# Fitting a nanobody to a glutaredoxin family protein

An arginine projects from a helix of the target, a glutaredoxin family protein from Gammaproteobacteria, offering both a positive charge and a long stem to pack against. Nearby, a strand presents backbone groups, hydrophobic side chains and a glutamate.

Target sequence: MNSPPSLCHVLVYVRKHCHLCEDMIADLRSWGGEFPFSLEICDVDATTETQRLYGEKVPVLLVDDEEICHYYLDPSALSAALARGVRGIS

Starting nanobody: QVQLVESGGGVVQPGRSLRLSCAASGFTLSFNAMGWYRQAPGKQRELVASIISGDGSTNYADSVKGRFTISRDNSKNTMYLQMNSLKPEDTAVYYCAREKIIVTGGEPVFGYWGQGTQVTVSS

Predicted starting complex, target first:
């Protein structure tokens, strides 16, 4: 079943015992920008594919499947990606 | 991928205890509000117990207060429901649930569910 098209889907790949990951999650949860989004926090170690793609870069932030930053939150990049993705237009 | 797998259900006599487990994979359990729900035949699914992210504050339905205890073990990424002094009225399928995080959207919504584990209390 389709989700409502009104929210961008933001996904962050993280690892246990990762200080940078905890910092990015906290920044995302407290994000005060204009556009709401859903946040999915994914374990990079859940599959070998995600380990291969992202395992040396955590935390990795994606908006609607597009990687926009890693290690540290880039607020301008997130704001821009959210603005492009309003209503789920690819 | 997000998975929630319940275990520990079974058939027990009234007055006995069971401990349910919810093994989580694909996410860090303590970053999310988690809960246990149950659904008896012909009834609506009801909240039994919840534990919030962060400090781990808990909440319980009145019908289970003093008998059930929710807890988590972050090192095992597993949530538990200890069910003591079980009654026939506790017979239900028990589900573990995880919040769906909506940033700037307000209160938590439980949007991810396990497949459930049956608990039957009968003599």
């Amino acid at each position: 079943m389709n989700s409502p098209p009104s929210l961008c889907h933001v996904l962050v790949y993280v690892r246990k015992h990762c200080h940078l990951c905890e910092d990015m999650i906290a920044d995302l949860r407290s994000w005060g920008g204009e556009f709401p989004f859903s946040l999915e926090i994914c374990d990079v170690d859940a599959t070998t594919e995600t380990q291969r793609l992202y395992g040396e870069k955590v935390p990795v932030l994606l908006v609607d499947d597009e990687e926009i930053c890693h290690y540290y939150l880039d607020p301008s990049a997130l704001s821009a990606a959210l603005a492009r993705g309003v209503r789920g237009i690819s | 991928q997000v998975q929630l797998v319940e275990s520990g259900g079974g058939v027990v006599q009234p007055g006995r205890s069971l401990r349910l487990s919810c093994a989580a994979s694909g996410f860090t359990l303590s970053f999310n509000a988690m809960g246990w729900y149950r659904q008896a035949p012909g009834k609506q699914r009801e909240l039994v117990a919840s534990i919030i992210s962060g400090d781990g504050s808990t909440n319980y339905a009145d019908s289970v207060k003093g008998r059930f205890t929710i807890s988590r073990d972050n090192s095992k990424n597993t949530m538990y429901l200890q069910m003591n002094s079980l009654k026939p009225e506790d017979t239900a399928v028990y589900y573990c649930a995880r919040e769906k995080i909506i940033v700037t959207g307000g209160e938590p919504v439980f949007g991810y569910w396990g497949q459930g584990t049956q608990v039957t209390v009968s003599s």

All structures and changes in binding described here are computed, not measured. Each trial alters the working design, the best variant so far. Substitutions are always in the binder, and numbering runs sequentially along each chain rather than by an antibody scheme.

## Trial 1

Q: Phe31 in CDR1 rests against target Ile41. What does Phe31Asn do?

A: It is predicted to destabilize the complex greatly, and no reliable pose emerges. A small polar amide probably cannot replace the ring's hydrophobic packing.

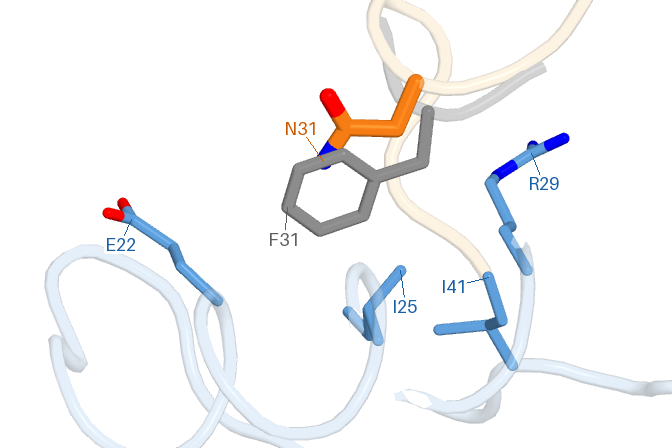
Phe31Asn laid onto the earlier pose, with the old side chain gray, the new one orange, and target Glu22, Ile25, Arg29 and Ile41 blue. In every panel, a dashed line is a polar contact in that particular model; the discussion ignores those that don't recur across predictions.

## Trial 2

Q: Glu99 in CDR3 forms a salt bridge with target Arg29, while Phe27 and Asn32 in CDR1 make no steady contact. How do Phe27Tyr, Asn32Arg and Glu99Thr fare?

A: The set is computed to be highly unfavorable, leaving the binder's placement uncertain. Losing the salt bridge is a plausible cause, though the three effects cannot be separated.

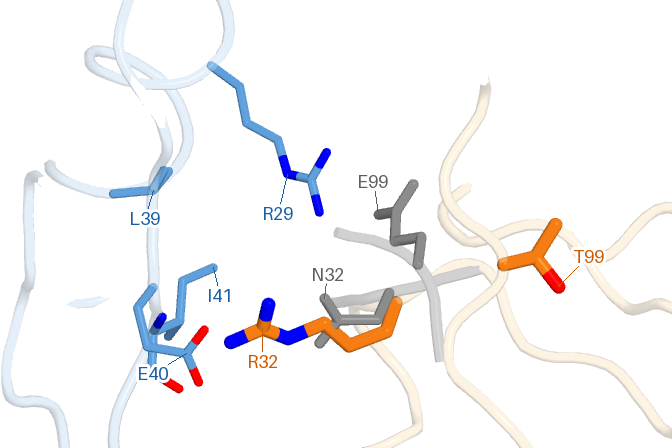
Asn32Arg and Glu99Thr laid onto the earlier pose, beside target Arg29, Leu39, Glu40 and Ile41.

## Trial 3

Q: Ile101 in CDR3 touches target Arg29, Leu39 and Ile41 and pairs its backbone with Leu39. Binder Gly26 and Tyr112 only graze target Ala46 and Glu40, respectively. What follows from Gly26Asn, Ile101Val and Tyr112Phe?

A: Together they are predicted to impair binding severely, with no dependable pose. The shorter valine may underfill its space, or CDR1 may need glycine's flexibility.

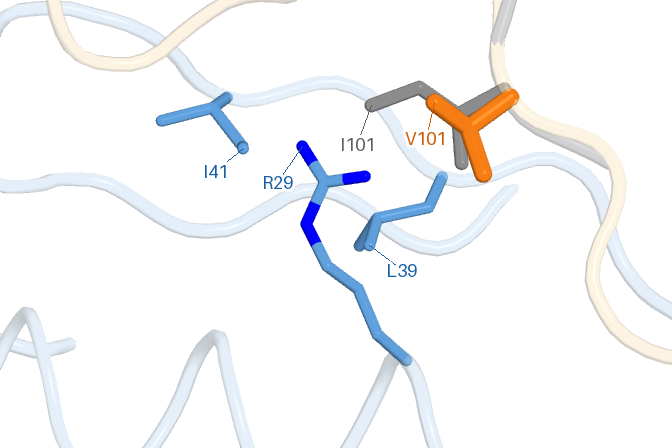
Ile101Val with target Arg29, Leu39 and Ile41.

## Trial 4

Q: Binder Asn32 has no lasting partner on the target. What happens with Asn32Tyr?

A: This substitution is predicted to stabilize the complex greatly, and it enters the working design. Tyr32 hydrogen-bonds to target Glu40 and the backbone of Ile41, while binder Thr104 gains packing against target Pro36. The longer side chain apparently reaches a strand that asparagine cannot.

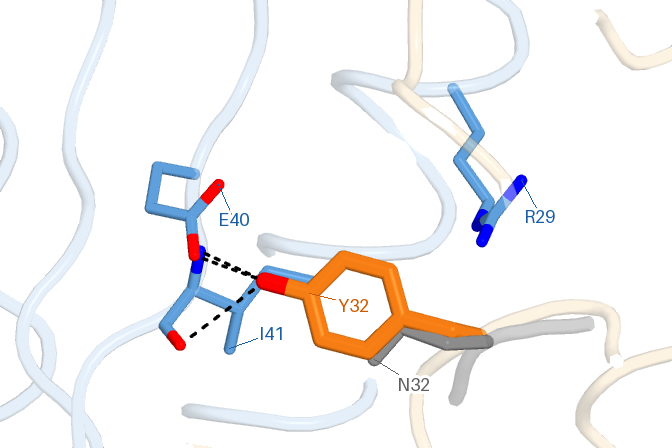
Asn32Tyr with target Arg29, Glu40 and Ile41.

## Trial 5

Q: Ser53 in CDR2 brushes target Arg29, binder Ile101 now lies against Arg29 and Leu39, and binder Val109 makes no steady contact. What about Ser53Trp, Ile101Phe and Val109Ile?

A: The combination is computed to be strongly unfavorable. Trp53 meets target Ala26 and Arg29, and Phe101 adds Ile41. However, binder Tyr32 loses its bond to Glu40, Val103 its packing with Arg29, and Thr104 its packing with Pro36. The added bulk may push neighboring residues out of position.

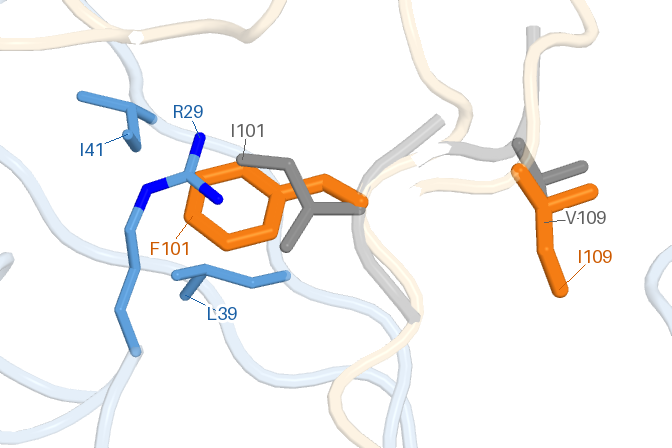
Ile101Phe and Val109Ile with target Arg29, Leu39 and Ile41.

## Trial 6

Q: In CDR3, Glu99 pairs with target Arg29, Ile102 touches Leu7 and Ser38, and Thr104 touches Pro36. What do Glu99Asp, Ile102Val and Thr104Ile do?

A: They are predicted to impair binding sharply, and no trustworthy pose results. Aspartate keeps the charge and valine the hydrophobicity, but each is a carbon shorter, so lost reach may be responsible.

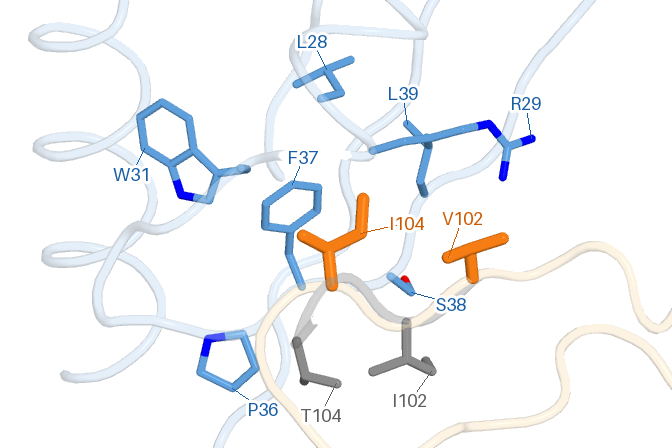
Thr104Ile and Ile102Val with target residues including Arg29, Pro36, Phe37 and Ser38.

## Trial 7

Q: Binder Thr28 grazes target Lys16. Phe31 packs against target Val14, Ile25 and Ile41, with a backbone hydrogen bond to Arg29, and Ile101 contacts Arg29 and Leu39. How do Thr28Asp, Phe31Trp and Ile101Val fare?

A: They are predicted to destabilize the complex. The tryptophan spreads onto target Lys16 and Asp43, but Asp28 sits near the like-charged target Glu22, and Val101 loses its backbone bond and scarcely reaches Leu39. Repulsion and lost packing may outweigh anything the larger ring offers.

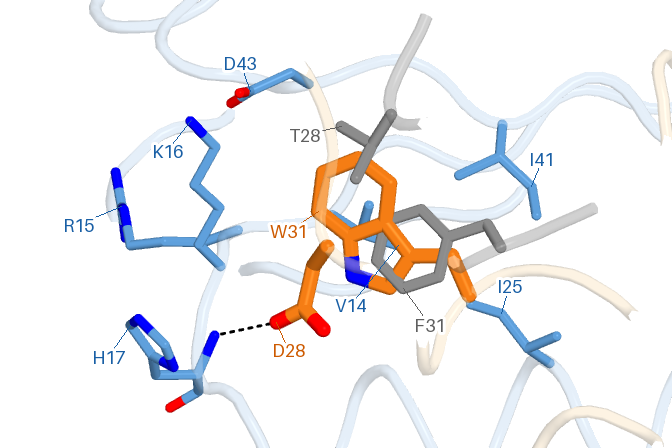
Phe31Trp and Thr28Asp with target residues including Val14, Lys16, Ile41 and Asp43.

## Trial 8

Q: Binder Glu99 makes its salt bridge with target Arg29. What is the effect of Glu99Gln alone?

A: The change is computed to be very unfavorable, and the binder finds no convincing placement. Glutamine has nearly the same size but is neutral, which points to the negative charge as the important feature.

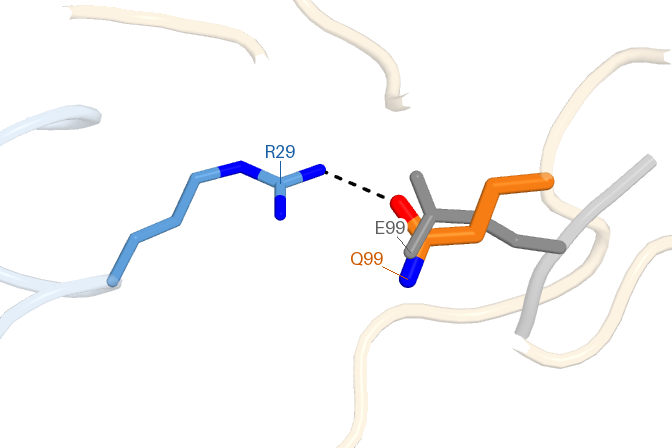
Glu99Gln with target Arg29.

## Trial 9

Q: How does Glu99His fare at that same position opposite target Arg29?

A: It is predicted to impair binding greatly, again without a reliable pose. Histidine can form hydrogen bonds, but these probably cannot stand in for a carboxylate's attraction to arginine.

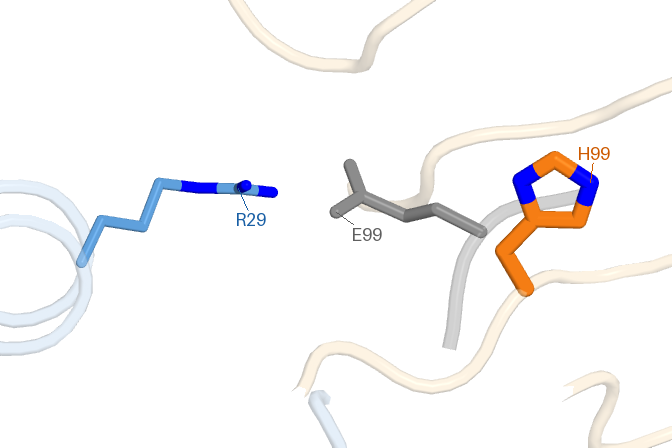
Glu99His with target Arg29.

## Trial 10

Q: Binder Phe31 covers target Val14, Ile25 and Ile41, Thr104 touches Pro36, and Ile52 in CDR2 has no steady partner. What comes of Phe31Trp, Ile52Ser and Thr104Arg?

A: They are predicted to improve binding, and all three join the working design. Binder Trp31 trades target Ile25 for Lys16 and Asp43, keeping its other contacts. Arg104 lies along target Gly32, Gly33 and Pro36 and hydrogen-bonds to the Gly33 backbone, while Ser52 makes no lasting contact. Broader coverage by both large side chains may explain the gain, but no single substitution can be credited.

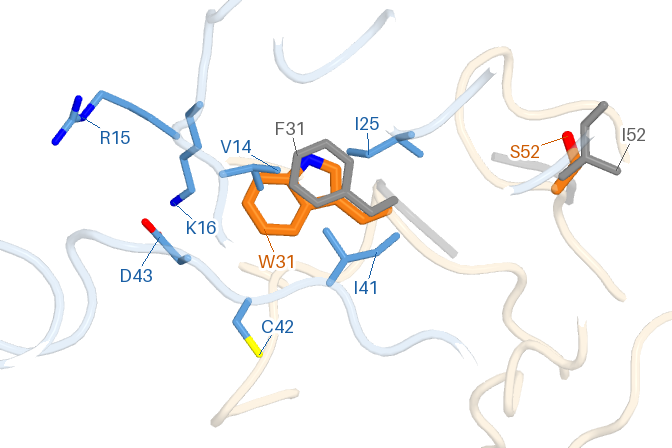
Phe31Trp and Ile52Ser with target residues including Val14, Lys16, Ile41 and Asp43.

## Trial 11

Q: Binder Trp31 covers target Val14, Lys16, Ile41 and Asp43, Ile101 pairs with Leu39, and Ile102 touches Ser38. What do Trp31Met, Ile101Asp and Ile102Pro do?

A: This set is predicted to destabilize the complex severely, leaving its geometry unresolved. Each could contribute: methionine lacks the broad ring, aspartate brings charge among hydrophobic groups, and proline may distort the paired backbone.

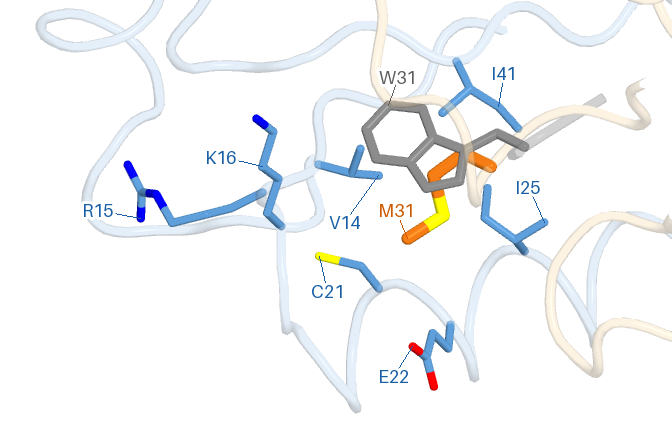
Trp31Met with target residues including Val14, Lys16, Ile25 and Ile41.

## Trial 12

Q: Binder Ile101 sits among target Arg29, Leu39 and Ile41. What does Ile101Phe do by itself?

A: It is computed to be highly unfavorable. Phe101 keeps the same partners and backbone bond, and binder Ser53 gains a hydrogen bond to target Arg29. Yet Val103 loses its packing with Arg29, and Arg104 with target Gly32. These shifts only partly explain so large an effect, though the ring may crowd CDR3.

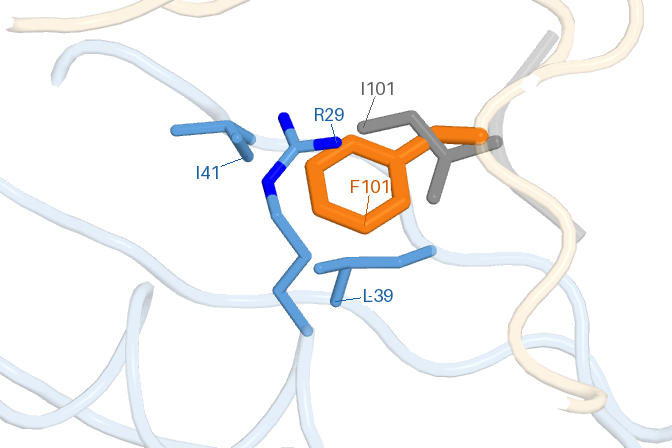
Ile101Phe with target Arg29, Leu39 and Ile41.

## Trial 13

Q: Binder Tyr32 hydrogen-bonds to target Glu40 and Ile41, while Arg98 and Glu99 form salt bridges with Glu40 and Arg29, respectively. What follows from Tyr32Phe, Arg98Thr and Glu99Leu?

A: Binding is predicted to be greatly impaired, and no credible pose appears. Removing the hydroxyl and both charges probably dismantles the polar network that positions the binder.

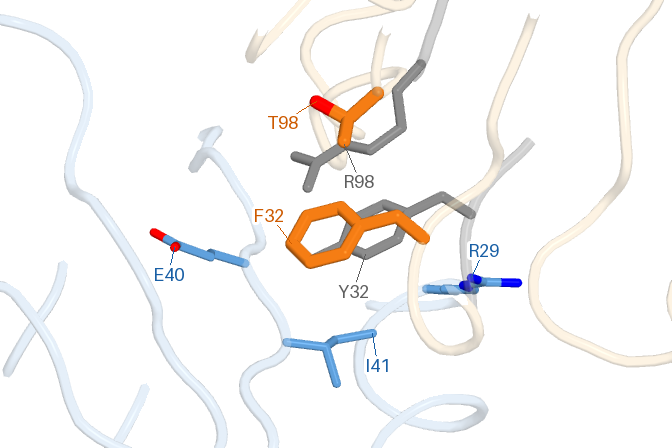
Tyr32Phe and Arg98Thr with target Arg29, Glu40 and Ile41.

## Trial 14

Q: Binder Val103 touches the target's Arg29, Trp31 and Phe37 and pairs with the Phe37 backbone. Binder Tyr32 engages Glu40 and Ile41, and Ile102 meets Ser38. How do Tyr32Arg, Ile102Met and Val103Leu fare?

A: The trio is computed to be strongly unfavorable, with no settled placement. Arginine may fail to reproduce tyrosine's geometry despite the nearby glutamate, and the longer CDR3 side chains may fit poorly.

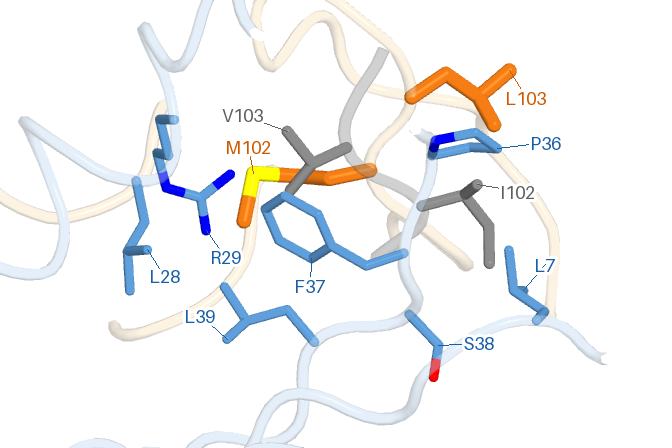
Ile102Met and Val103Leu with target residues including Leu7, Arg29, Phe37 and Ser38.

## Trial 15

Q: Binder Trp31 spans target Val14, Lys16, Ile41 and Asp43. What happens with Trp31Ile?

A: The substitution is predicted to destabilize the complex greatly. Ile31 keeps the backbone hydrogen bond to target Arg29 but packs only against Ile41. Binder Tyr32 also loses its bond to Glu40, and Val103 its contact with Arg29. Hydrophobicity alone seems insufficient without a broad ring.

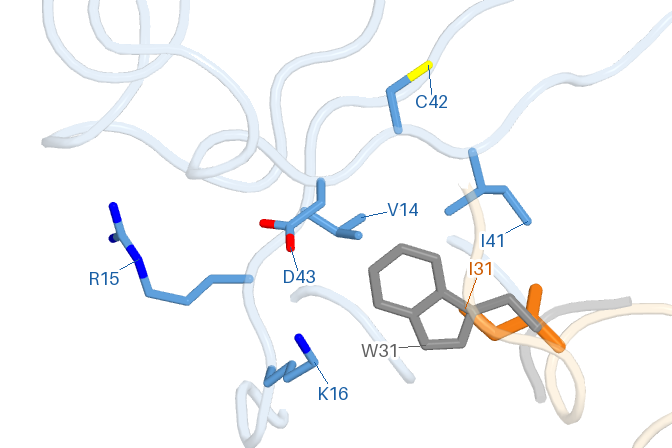
Trp31Ile with target residues including Val14, Lys16, Ile41 and Asp43.

## Trial 16

Q: Binder Ala33 and Ser53 skim target Arg29, and Arg104 lies along Gly32, Gly33 and Pro36. What do Ala33Ser, Ser53Pro and Arg104Val do?

A: Predicted binding is essentially unchanged, so the working design stays. Ser33 and Pro53 remain marginal contacts. Val104 lacks the hydrogen bond but packs against the target's Trp31, Gly33 and Phe35, suggesting that this loop accepts more than one kind of partner.

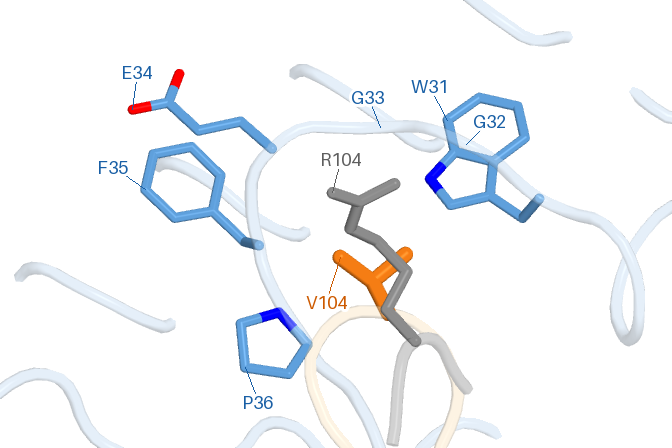
Arg104Val with the target loop from Trp31 to Pro36.

## Trial 17

Q: Lys100 in CDR3 has no steady contact with the target. What is the effect of Lys100His?

A: It is computed to be about neutral and is not carried forward. His100 only brushes target Ser38, so this side chain probably contributes little.

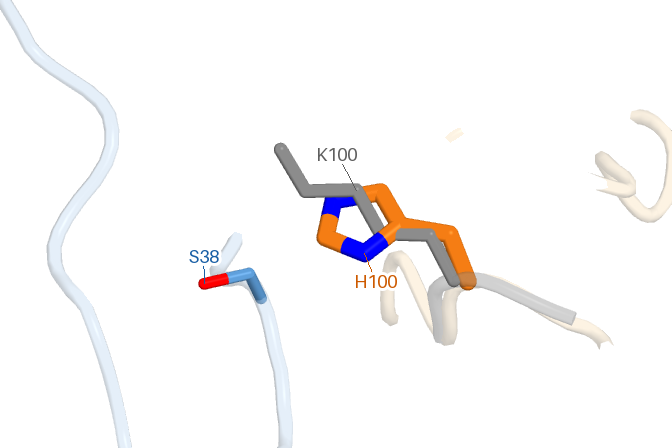
Lys100His with target Ser38.

## What this target wants from a binder

The best design overall comes from trial 10 and carries Phe31Trp, Asn32Tyr, Ile52Ser and Thr104Arg. Together these are predicted to improve binding greatly over the start, and the interface is modelled with confidence.

Final nanobody: QVQLVESGGGVVQPGRSLRLSCAASGFTLSWYAMGWYRQAPGKQRELVASISSGDGSTNYADSVKGRFTISRDNSKNTMYLQMNSLKPEDTAVYYCAREKIIVRGGEPVFGYWGQGTQVTVSS

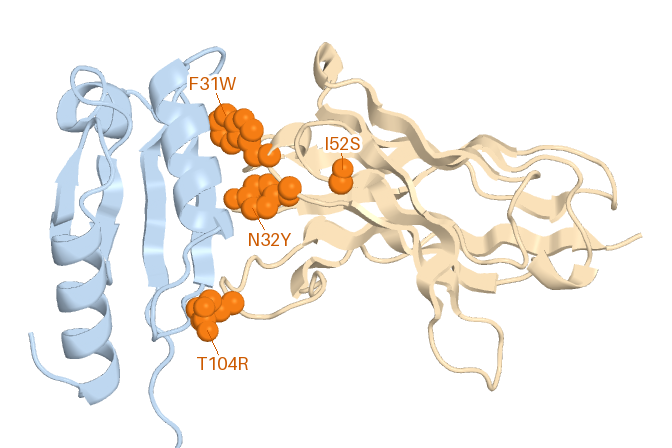
The whole final complex, with the target pale blue, the binder pale orange, and side chains that differ from the start as orange spheres.

In CDR1, the predictions favor a broad aromatic ring at position 31, over target Val14 and Ile41, and a tyrosine at 32 that reaches Glu40 and the Ile41 backbone. In CDR3, they favor glutamate at 99 opposite target Arg29 and isoleucine at 101, with the backbones of 101 and 103 paired to target Leu39 and Phe37. Binder Arg98 supplies a salt bridge to Glu40, and Ile102 and Val103 add compact hydrophobic packing, although none of these three is tested alone. Position 104 appears to accept either arginine or valine, and 100 either lysine or histidine.

The predictions disfavor removing the charge at 99, giving up the ring at 31, or placing a bulky phenylalanine at 101. Combined substitutions also caution against shortening 99 or 101 and against an acid at 28 near target Glu22. Added contacts seem to help only when the existing charge pairs and hydrogen bonds stay in place.